# Mutating a minibinder against an HU family DNA-binding protein

The target was an HU family DNA-binding protein from Bacillales.

Target sequence: MNTVALAKKVQAELEELVNTKLTTDKARAIVDTIFNTIGDTIATNEKVSITRFGDFAKSERVARKGCNPQTGEEMMIPAFYVAKFKAAKALKEKIK

Starting minibinder: SRREQQVRLLRALIPRFIENAKKQGDKRSFLRAALAALRRIFPPASGEEARELLERFERYINS

This is the structural model for those sequences.
């Protein structure tokens, strides 16, 4: 499922809630705004928590020792950032 | 706290929806749909501050 397909599902739900037709472009804009805001927020090291769904965060992986697969020599793996999601209990229960 | 994180997200979302509404042909229809979506994401269990923000947003839409 891509963003357009998700937006069409969201469109159907929102139309029922507001008793008015929407365009797919409006539903897509709503979906994009939500996810872009989550992304921008976690990029500033601020956690995002969505009720009954989960938490989004930027997480650091510390530098560590590794080895060169060609030579076996010790090398450093530098620190880097990852985007992390942790499911809420309610979401975990939903997908059991 | 988790509740504070939820309120901060809501405070960030509302201005972005208002800005995006300027690009829409029917501003009020777009904002009412956005409000409906926000009420799904921030249900009453999200706390009183979230509810107050959503009520203020609704008054803005209807003004």
């Amino acid at each position: 499922m891509n963003t357009v397909a998700l937006a069409k599902k969201v469109q159907a739900e929102l139309e029922e809630l507001v008793n008015t037709k929407l365009t797919t472009d409006k539903a897509r804009a709503i979906v994009d705004t939500i996810f872009n805001t989550i992304g921008d927020t976690i990029a500033t090291n601020e956690k995002v928590s969505i009720t009954r769904f989960g938490d989004f965060a930027k997480s650091e992986r510390v530098a560590r020792k590794g080895c060169n697969p060609q030579t076996g020599e010790e090398m450093m793996i530098p620190a880097f950032y990852v985007a992390k999601f942790k499911a809420a209990k309610a979401l975990k229960e939903k997908i059991k | 706290s988790r509740r504070e994180q939820q309120v901060r997200l809501l405070r960030a979302l509302i201005p972005r929806f208002i800005e995006n509404a300027k690009k829409q042909g029917d501003k009020r229809s777009f904002l009412r749909a956005a409000l409906a979506a926000l009420r799904r994401i921030f249900p009453p269990a999200s706390g009183e501050e979230a509810r107050e923000l959503l009520e203020r947003f609704e008054r803005y839409i209807n003004s």

All structures and binding outcomes here were computed predictions, and none was measured experimentally.

1. Grafting Gln6→Tyr/Asn20→Glu/Lys22→Glu/Ala45→Val onto the starting design improved its predicted grip on the target. In the binder's first helix, Tyr6 kept glutamine's contact with target Ser49 and hydrogen bond to Thr51, and also packed against Thr51. Glu20 traded a hydrogen bond to target Thr33 for contact with Ala29. Position 22 stayed out of contact, Val45 in a loop grazed target Thr51, and binder Gln5 stopped packing against target Lys47. No single mutation could be credited, and all four passed into the current lead.

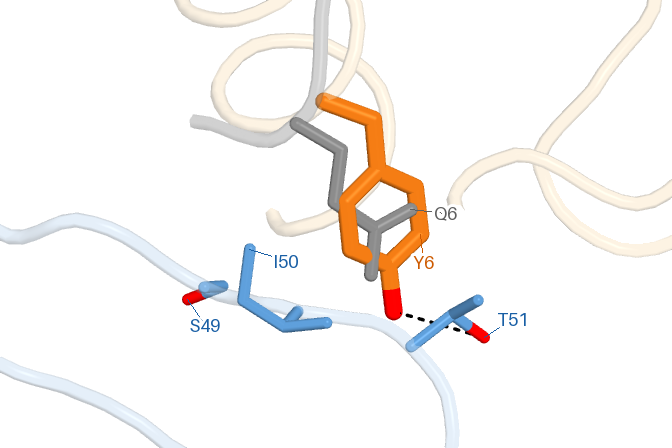
Gln6→Tyr beside target Ser49, Ile50 and Thr51, with the old side chain in gray, the new one in orange and target residues in blue. The close-ups each come from a single predicted structure, whose polar contacts are dashed; only those that persist from model to model count as bonds in the text.

2. Pro43→Arg greatly weakened predicted binding. This loop proline had rested against target Thr51, whereas arginine found no lasting partner. Binder Val45 settled against Thr51, but Ala34 and Ile41 lost their contacts with target Ile30 and Ile34, respectively. Proline's rigid ring may have shaped the loop and helped seat the adjoining helix.

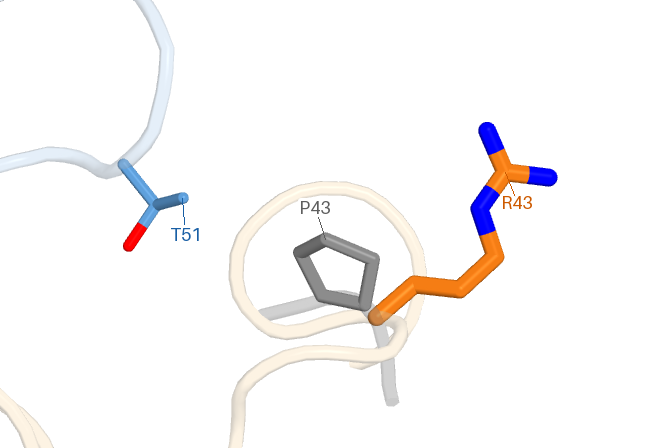
Pro43→Arg beside target Thr51.

3. Leu13→Lys/Ile41→Phe sharply reduced predicted binding relative to the current lead, and the model could not place the binder with confidence. Leu13 in the first helix had packed against target Ile34 and Thr37, and Ile41 in the second against Ile34 and Ile50. Burying a charge in this largely nonpolar patch could have been costly, as could fitting in a bulky ring.

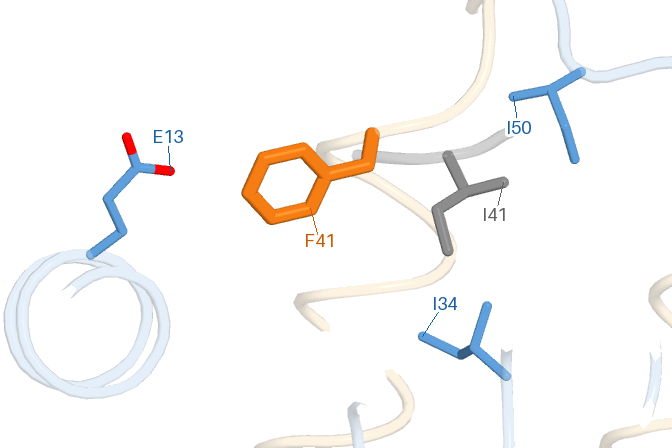
Ile41→Phe near target Glu13, Ile34 and Ile50, with the candidate laid onto the earlier design's pose.

4. Gln5→Asp/Ile41→Arg, compared with the current lead, produced much looser predicted binding, with no reliable pose. Gln5, early in the first helix, had packed against and hydrogen-bonded to target Ser49. Arg41 brought a charge to where isoleucine had met target Ile34 and Ile50, a plausible mismatch, although this candidate alone could not separate the two mutations.

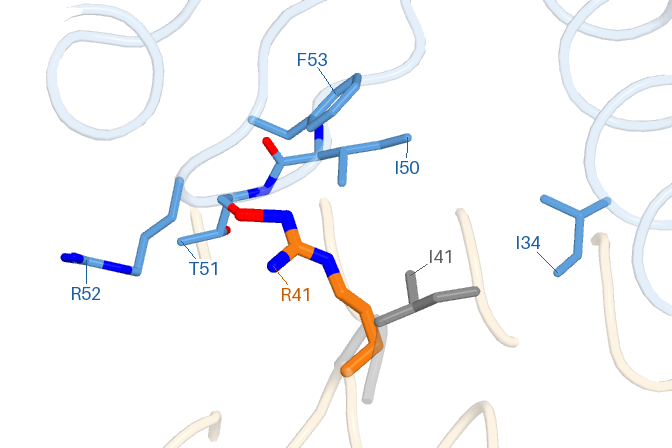
Ile41→Arg among target Ile34, Ile50, Thr51, Arg52 and Phe53.

5. The Arg16→Ala candidate was expected to bind far less tightly than the current lead. From the first helix, Arg16 had lain against target Thr37 and Asp40 and formed a salt bridge with the latter. Alanine offered neither the reach nor the charge, which probably explained why no convincing complex emerged.

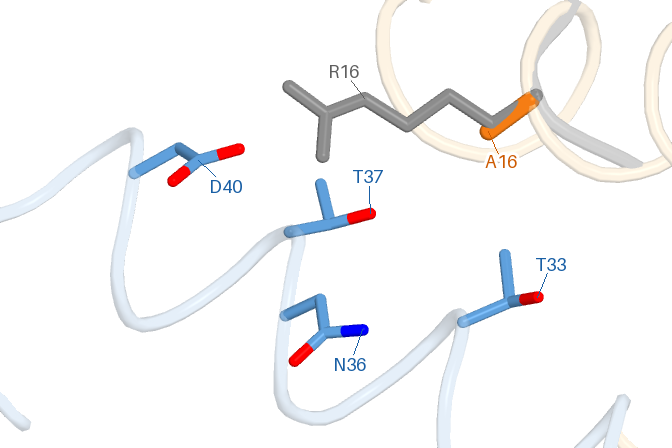
Arg16→Ala near target Thr33, Asn36, Thr37 and Asp40, with the candidate laid onto the earlier design's pose.

6. Introducing Ala33→Met into the current lead greatly loosened its predicted grip and left its placement uncertain. Ala33 in the second helix had packed against target Leu22. Methionine is also nonpolar, so the likely problem was size: where a methyl group already reaches the target, a longer side chain can hold the surfaces apart.

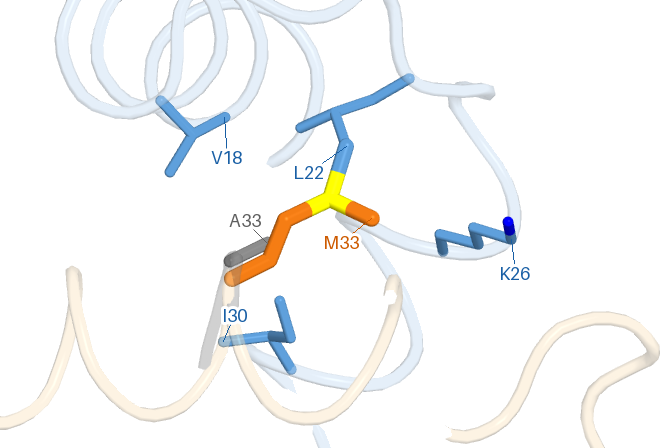
Ala33→Met among target Val18, Leu22, Lys26 and Ile30.

7. Arg16→Met/Arg32→Asn/Arg40→Asn/Ile41→Gln weakened predicted binding severely, leaving no dependable pose. The mutations removed the charges that paired binder Arg16 with target Asp40 and binder Arg40 with target Glu13. They also put a polar group where Ile41 had met target Ile34 and Ile50, whereas Arg32 had only brushed target Val18. Several of these changes could have contributed.

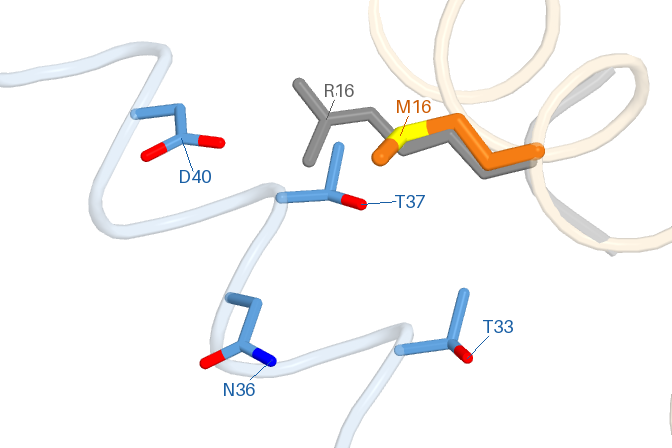
Arg16→Met near target Thr33, Asn36, Thr37 and Asp40, with the candidate laid onto the earlier design's pose.

8. The effect of Leu9→Glu/Arg32→Val was a steep drop in predicted binding, again without a trustworthy pose. Leu9 in the first helix had packed against Val48 on a target strand, while Arg32 in the second had little contact to lose. A carboxylate against valine was the more obvious suspect, though valine's poor fit to helices might also have mattered.

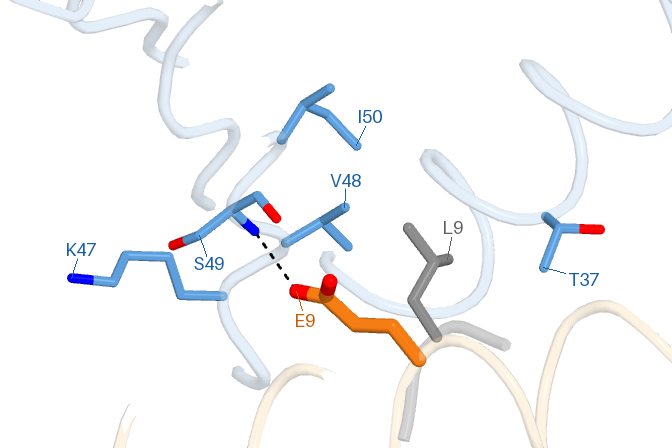
Leu9→Glu among target Thr37, Lys47, Val48, Ser49 and Ile50.

9. Gln5→Trp gave much looser predicted binding than the current lead, and the binder no longer docked convincingly. Glutamine had hydrogen-bonded to Ser49 on the target's strand. Tryptophan's large, rigid rings probably could neither reproduce that bond nor fit the same space.

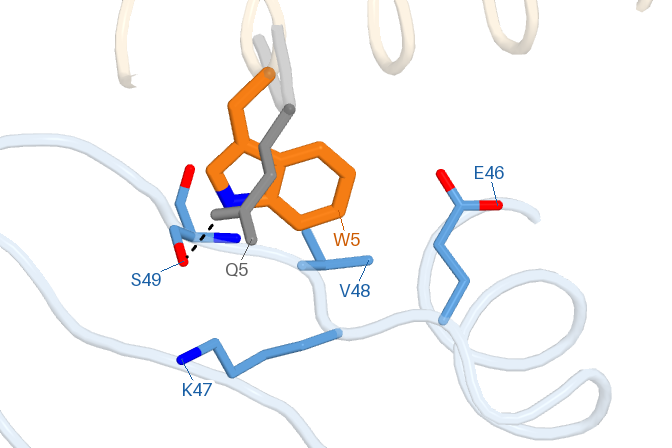
Gln5→Trp beside target Glu46, Lys47, Val48 and Ser49.

10. The Gln5→Asp candidate was predicted to bind more tightly than the current lead, and replaced it. Aspartate kept the packing and hydrogen bond with target Ser49 and added a salt bridge to Lys47. Nearby, binder Arg8 gained packing against target Glu46 and a hydrogen bond to the Lys47 backbone. A short acidic side chain evidently suited this site, which pointed to Ile41→Arg as the liability in candidate 4.

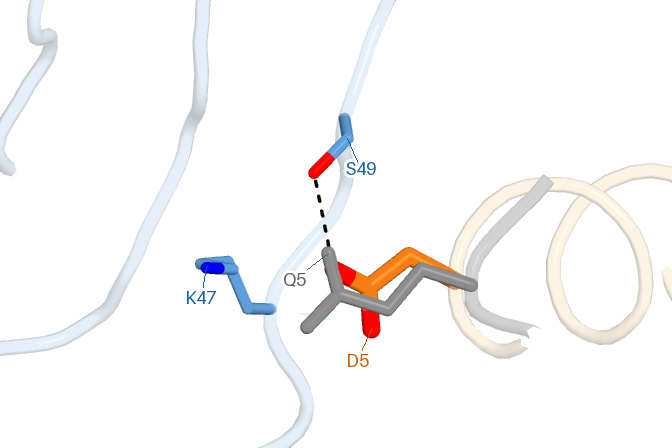
Gln5→Asp beside target Lys47 and Ser49.

11. Adding Ile41→Leu/Pro43→Arg to the current lead loosened its predicted grip considerably. Leu41 kept contact with target Ile50 but lost Ile34, and Arg43 again left Thr51. Binder Pro44 picked up Thr51 and binder Ser29 hydrogen-bonded to target Lys26, but the Asp5 packing and Arg8 backbone bond seen in candidate 10 disappeared. Since Pro43→Arg had been damaging alone, leucine's share remained unclear.

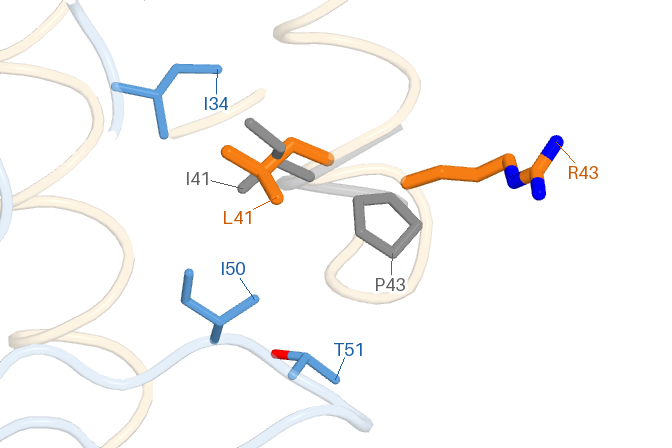
Ile41→Leu/Pro43→Arg near target Ile34, Ile50 and Thr51.

12. Tyr6→Leu/Asp26→Gln strongly weakened predicted binding. Leu6 only skimmed target Ser49, Ile50 and Thr51, giving up tyrosine's packing and hydrogen bond. Binder Asp5 and Pro43 also lost packing against target Ser49 and Thr51, respectively. Binder loop position 26 grazed target Lys26 both before and after. The contact losses clustered around position 6, but removing the loop's negative charge could also have hurt.

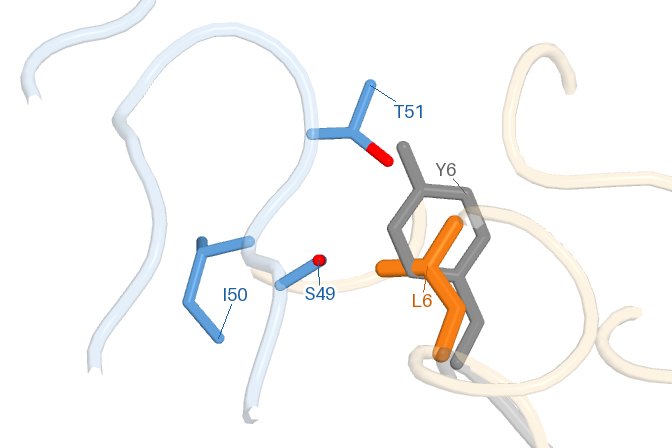
Tyr6→Leu beside target Ser49, Ile50 and Thr51.

13. Relative to the current lead, Tyr6→His/Phe17→His/Ala37→Val/Pro43→Leu reduced predicted binding drastically, and no credible pose remained. Phe17 in the first helix had covered target Ile30, Thr33 and Ile34, a surface probably ill suited to the more polar histidine. Both Tyr6 and Pro43 had packed against target Thr51, while Ala37 had lightly touched target Leu14 and Ile30. The damage could not be assigned to one mutation.

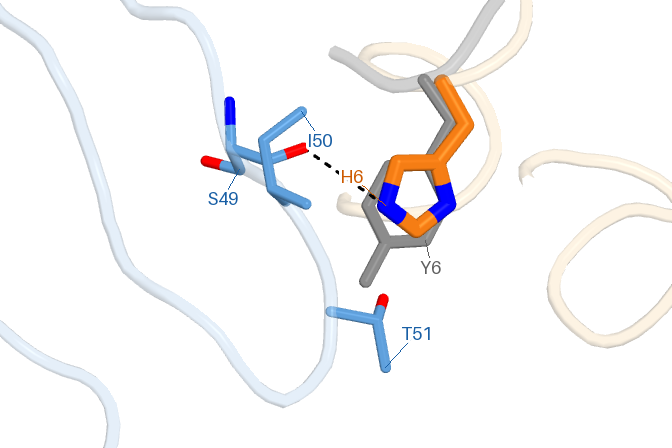
Tyr6→His beside target Ser49, Ile50 and Thr51.

14. Arg32→Glu/Ala50→Ile produced tighter predicted binding, and this candidate became the current lead. Position 32 in the second helix merely brushed target Val18 with either side chain, and binder position 50 in the third helix made no steady target contact. The contacts did not explain the gain, which might have come from overall charge or the binder's own folding.

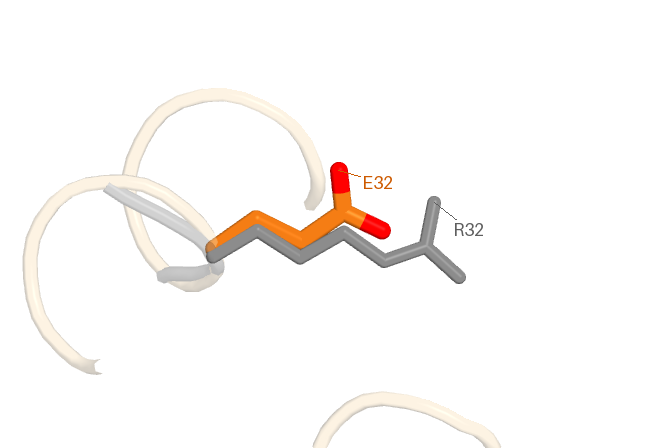
Arg32→Glu, with no target residue close enough to be drawn.

15. The Phe30→Asp candidate was expected to bind much less tightly than the current lead, and its position on the target became uncertain. Phe30 in the second helix had packed against target Lys26, Ala29 and Ile30. Although aspartate might in principle pair with lysine, the result suggested that this site needed broad nonpolar coverage more than a complementary charge.

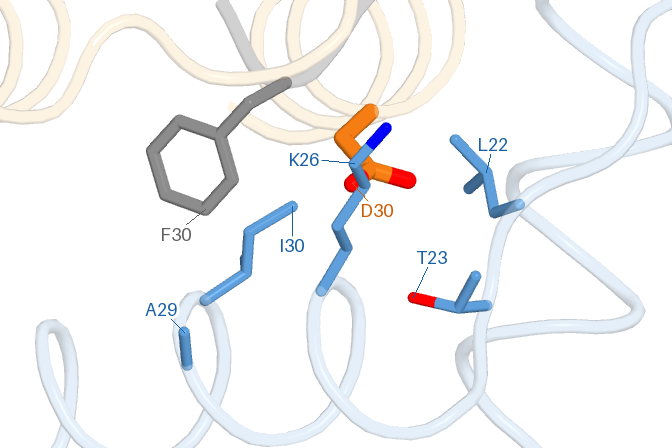
Phe30→Asp near target Leu22, Thr23, Lys26, Ala29 and Ile30, with the candidate laid onto the earlier design's pose.

16. Placing Tyr6→Val in the current lead left its predicted grip essentially unchanged. Valine still packed against target Ser49, but both it and binder Pro43 lost Thr51. Binder Asp5 exchanged its Lys47 salt bridge and earlier Ser49 hydrogen bond for a backbone-to-backbone bond with Ser49. Binder Arg8 and Leu9 gained contact with target Thr41 and Thr37, respectively, perhaps offsetting the losses. An aromatic ring was therefore not essential here, but the current lead kept Tyr6.

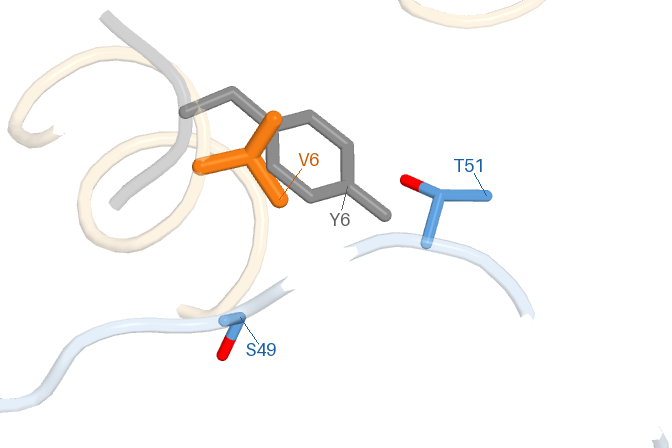
Tyr6→Val beside target Ser49 and Thr51.

17. Tyr6→Asp/Glu20→Arg weakened predicted binding greatly, with no well-defined complex. Tyr6 had packed against target Ser49 and Thr51, and Glu20 against target Ala29. Aspartate may have lacked the nonpolar surface that tyrosine and valine both supplied, but the simultaneous charge reversal at position 20 could equally have been responsible.

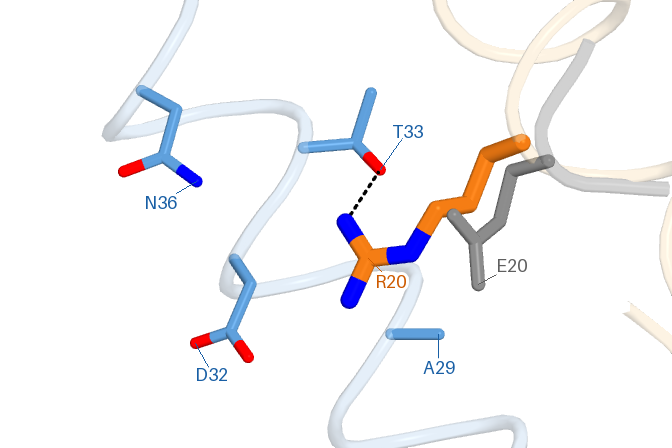
Glu20→Arg near target Ala29, Asp32, Thr33 and Asn36.

Candidate 14 was the best overall, with a confidently modelled interface and far better predicted binding than the starting design. It carried Gln5→Asp/Gln6→Tyr/Asn20→Glu/Lys22→Glu/Arg32→Glu/Ala45→Val/Ala50→Ile.

Final minibinder: SRREDYVRLLRALIPRFIEEAEKQGDKRSFLEAALAALRRIFPPVSGEEIRELLERFERYINS

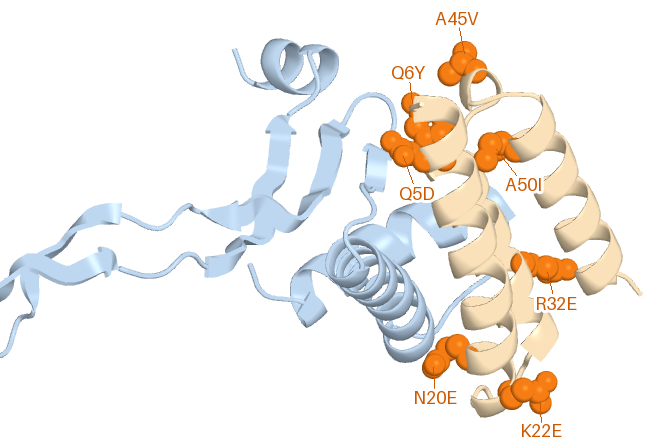
The final complex, with the target in pale blue, the binder in pale orange and side chains that differ from the start as orange spheres.

The predictions favored a nonpolar center flanked by matched charges. In the center, binder Leu13, Phe17, Phe30 and Ile41 covered the target's helical surface around Ile30, Thr33, Ile34 and Thr37, while Leu9 met Val48. Polar or charged replacements at these positions always accompanied large predicted losses, though only Phe30 was tested alone. Binder position 33, facing target Leu22, favored small alanine over methionine.

Around that center, the clearest preferences were for binder Arg16 opposite target Asp40 and a short acidic Asp5 beside target Lys47 and Ser49. Binder Arg2, Arg8 and Arg40 also paired with target Asp55, Glu46 and Glu13, respectively, although their individual worth was untested. Position 6 accepted tyrosine or valine against target Ser49, and the loop beside target Thr51 favored Pro43. The predictions argued against putting charges in the nonpolar center, adding bulk at positions 5 and 33, or giving up Arg16 or Pro43.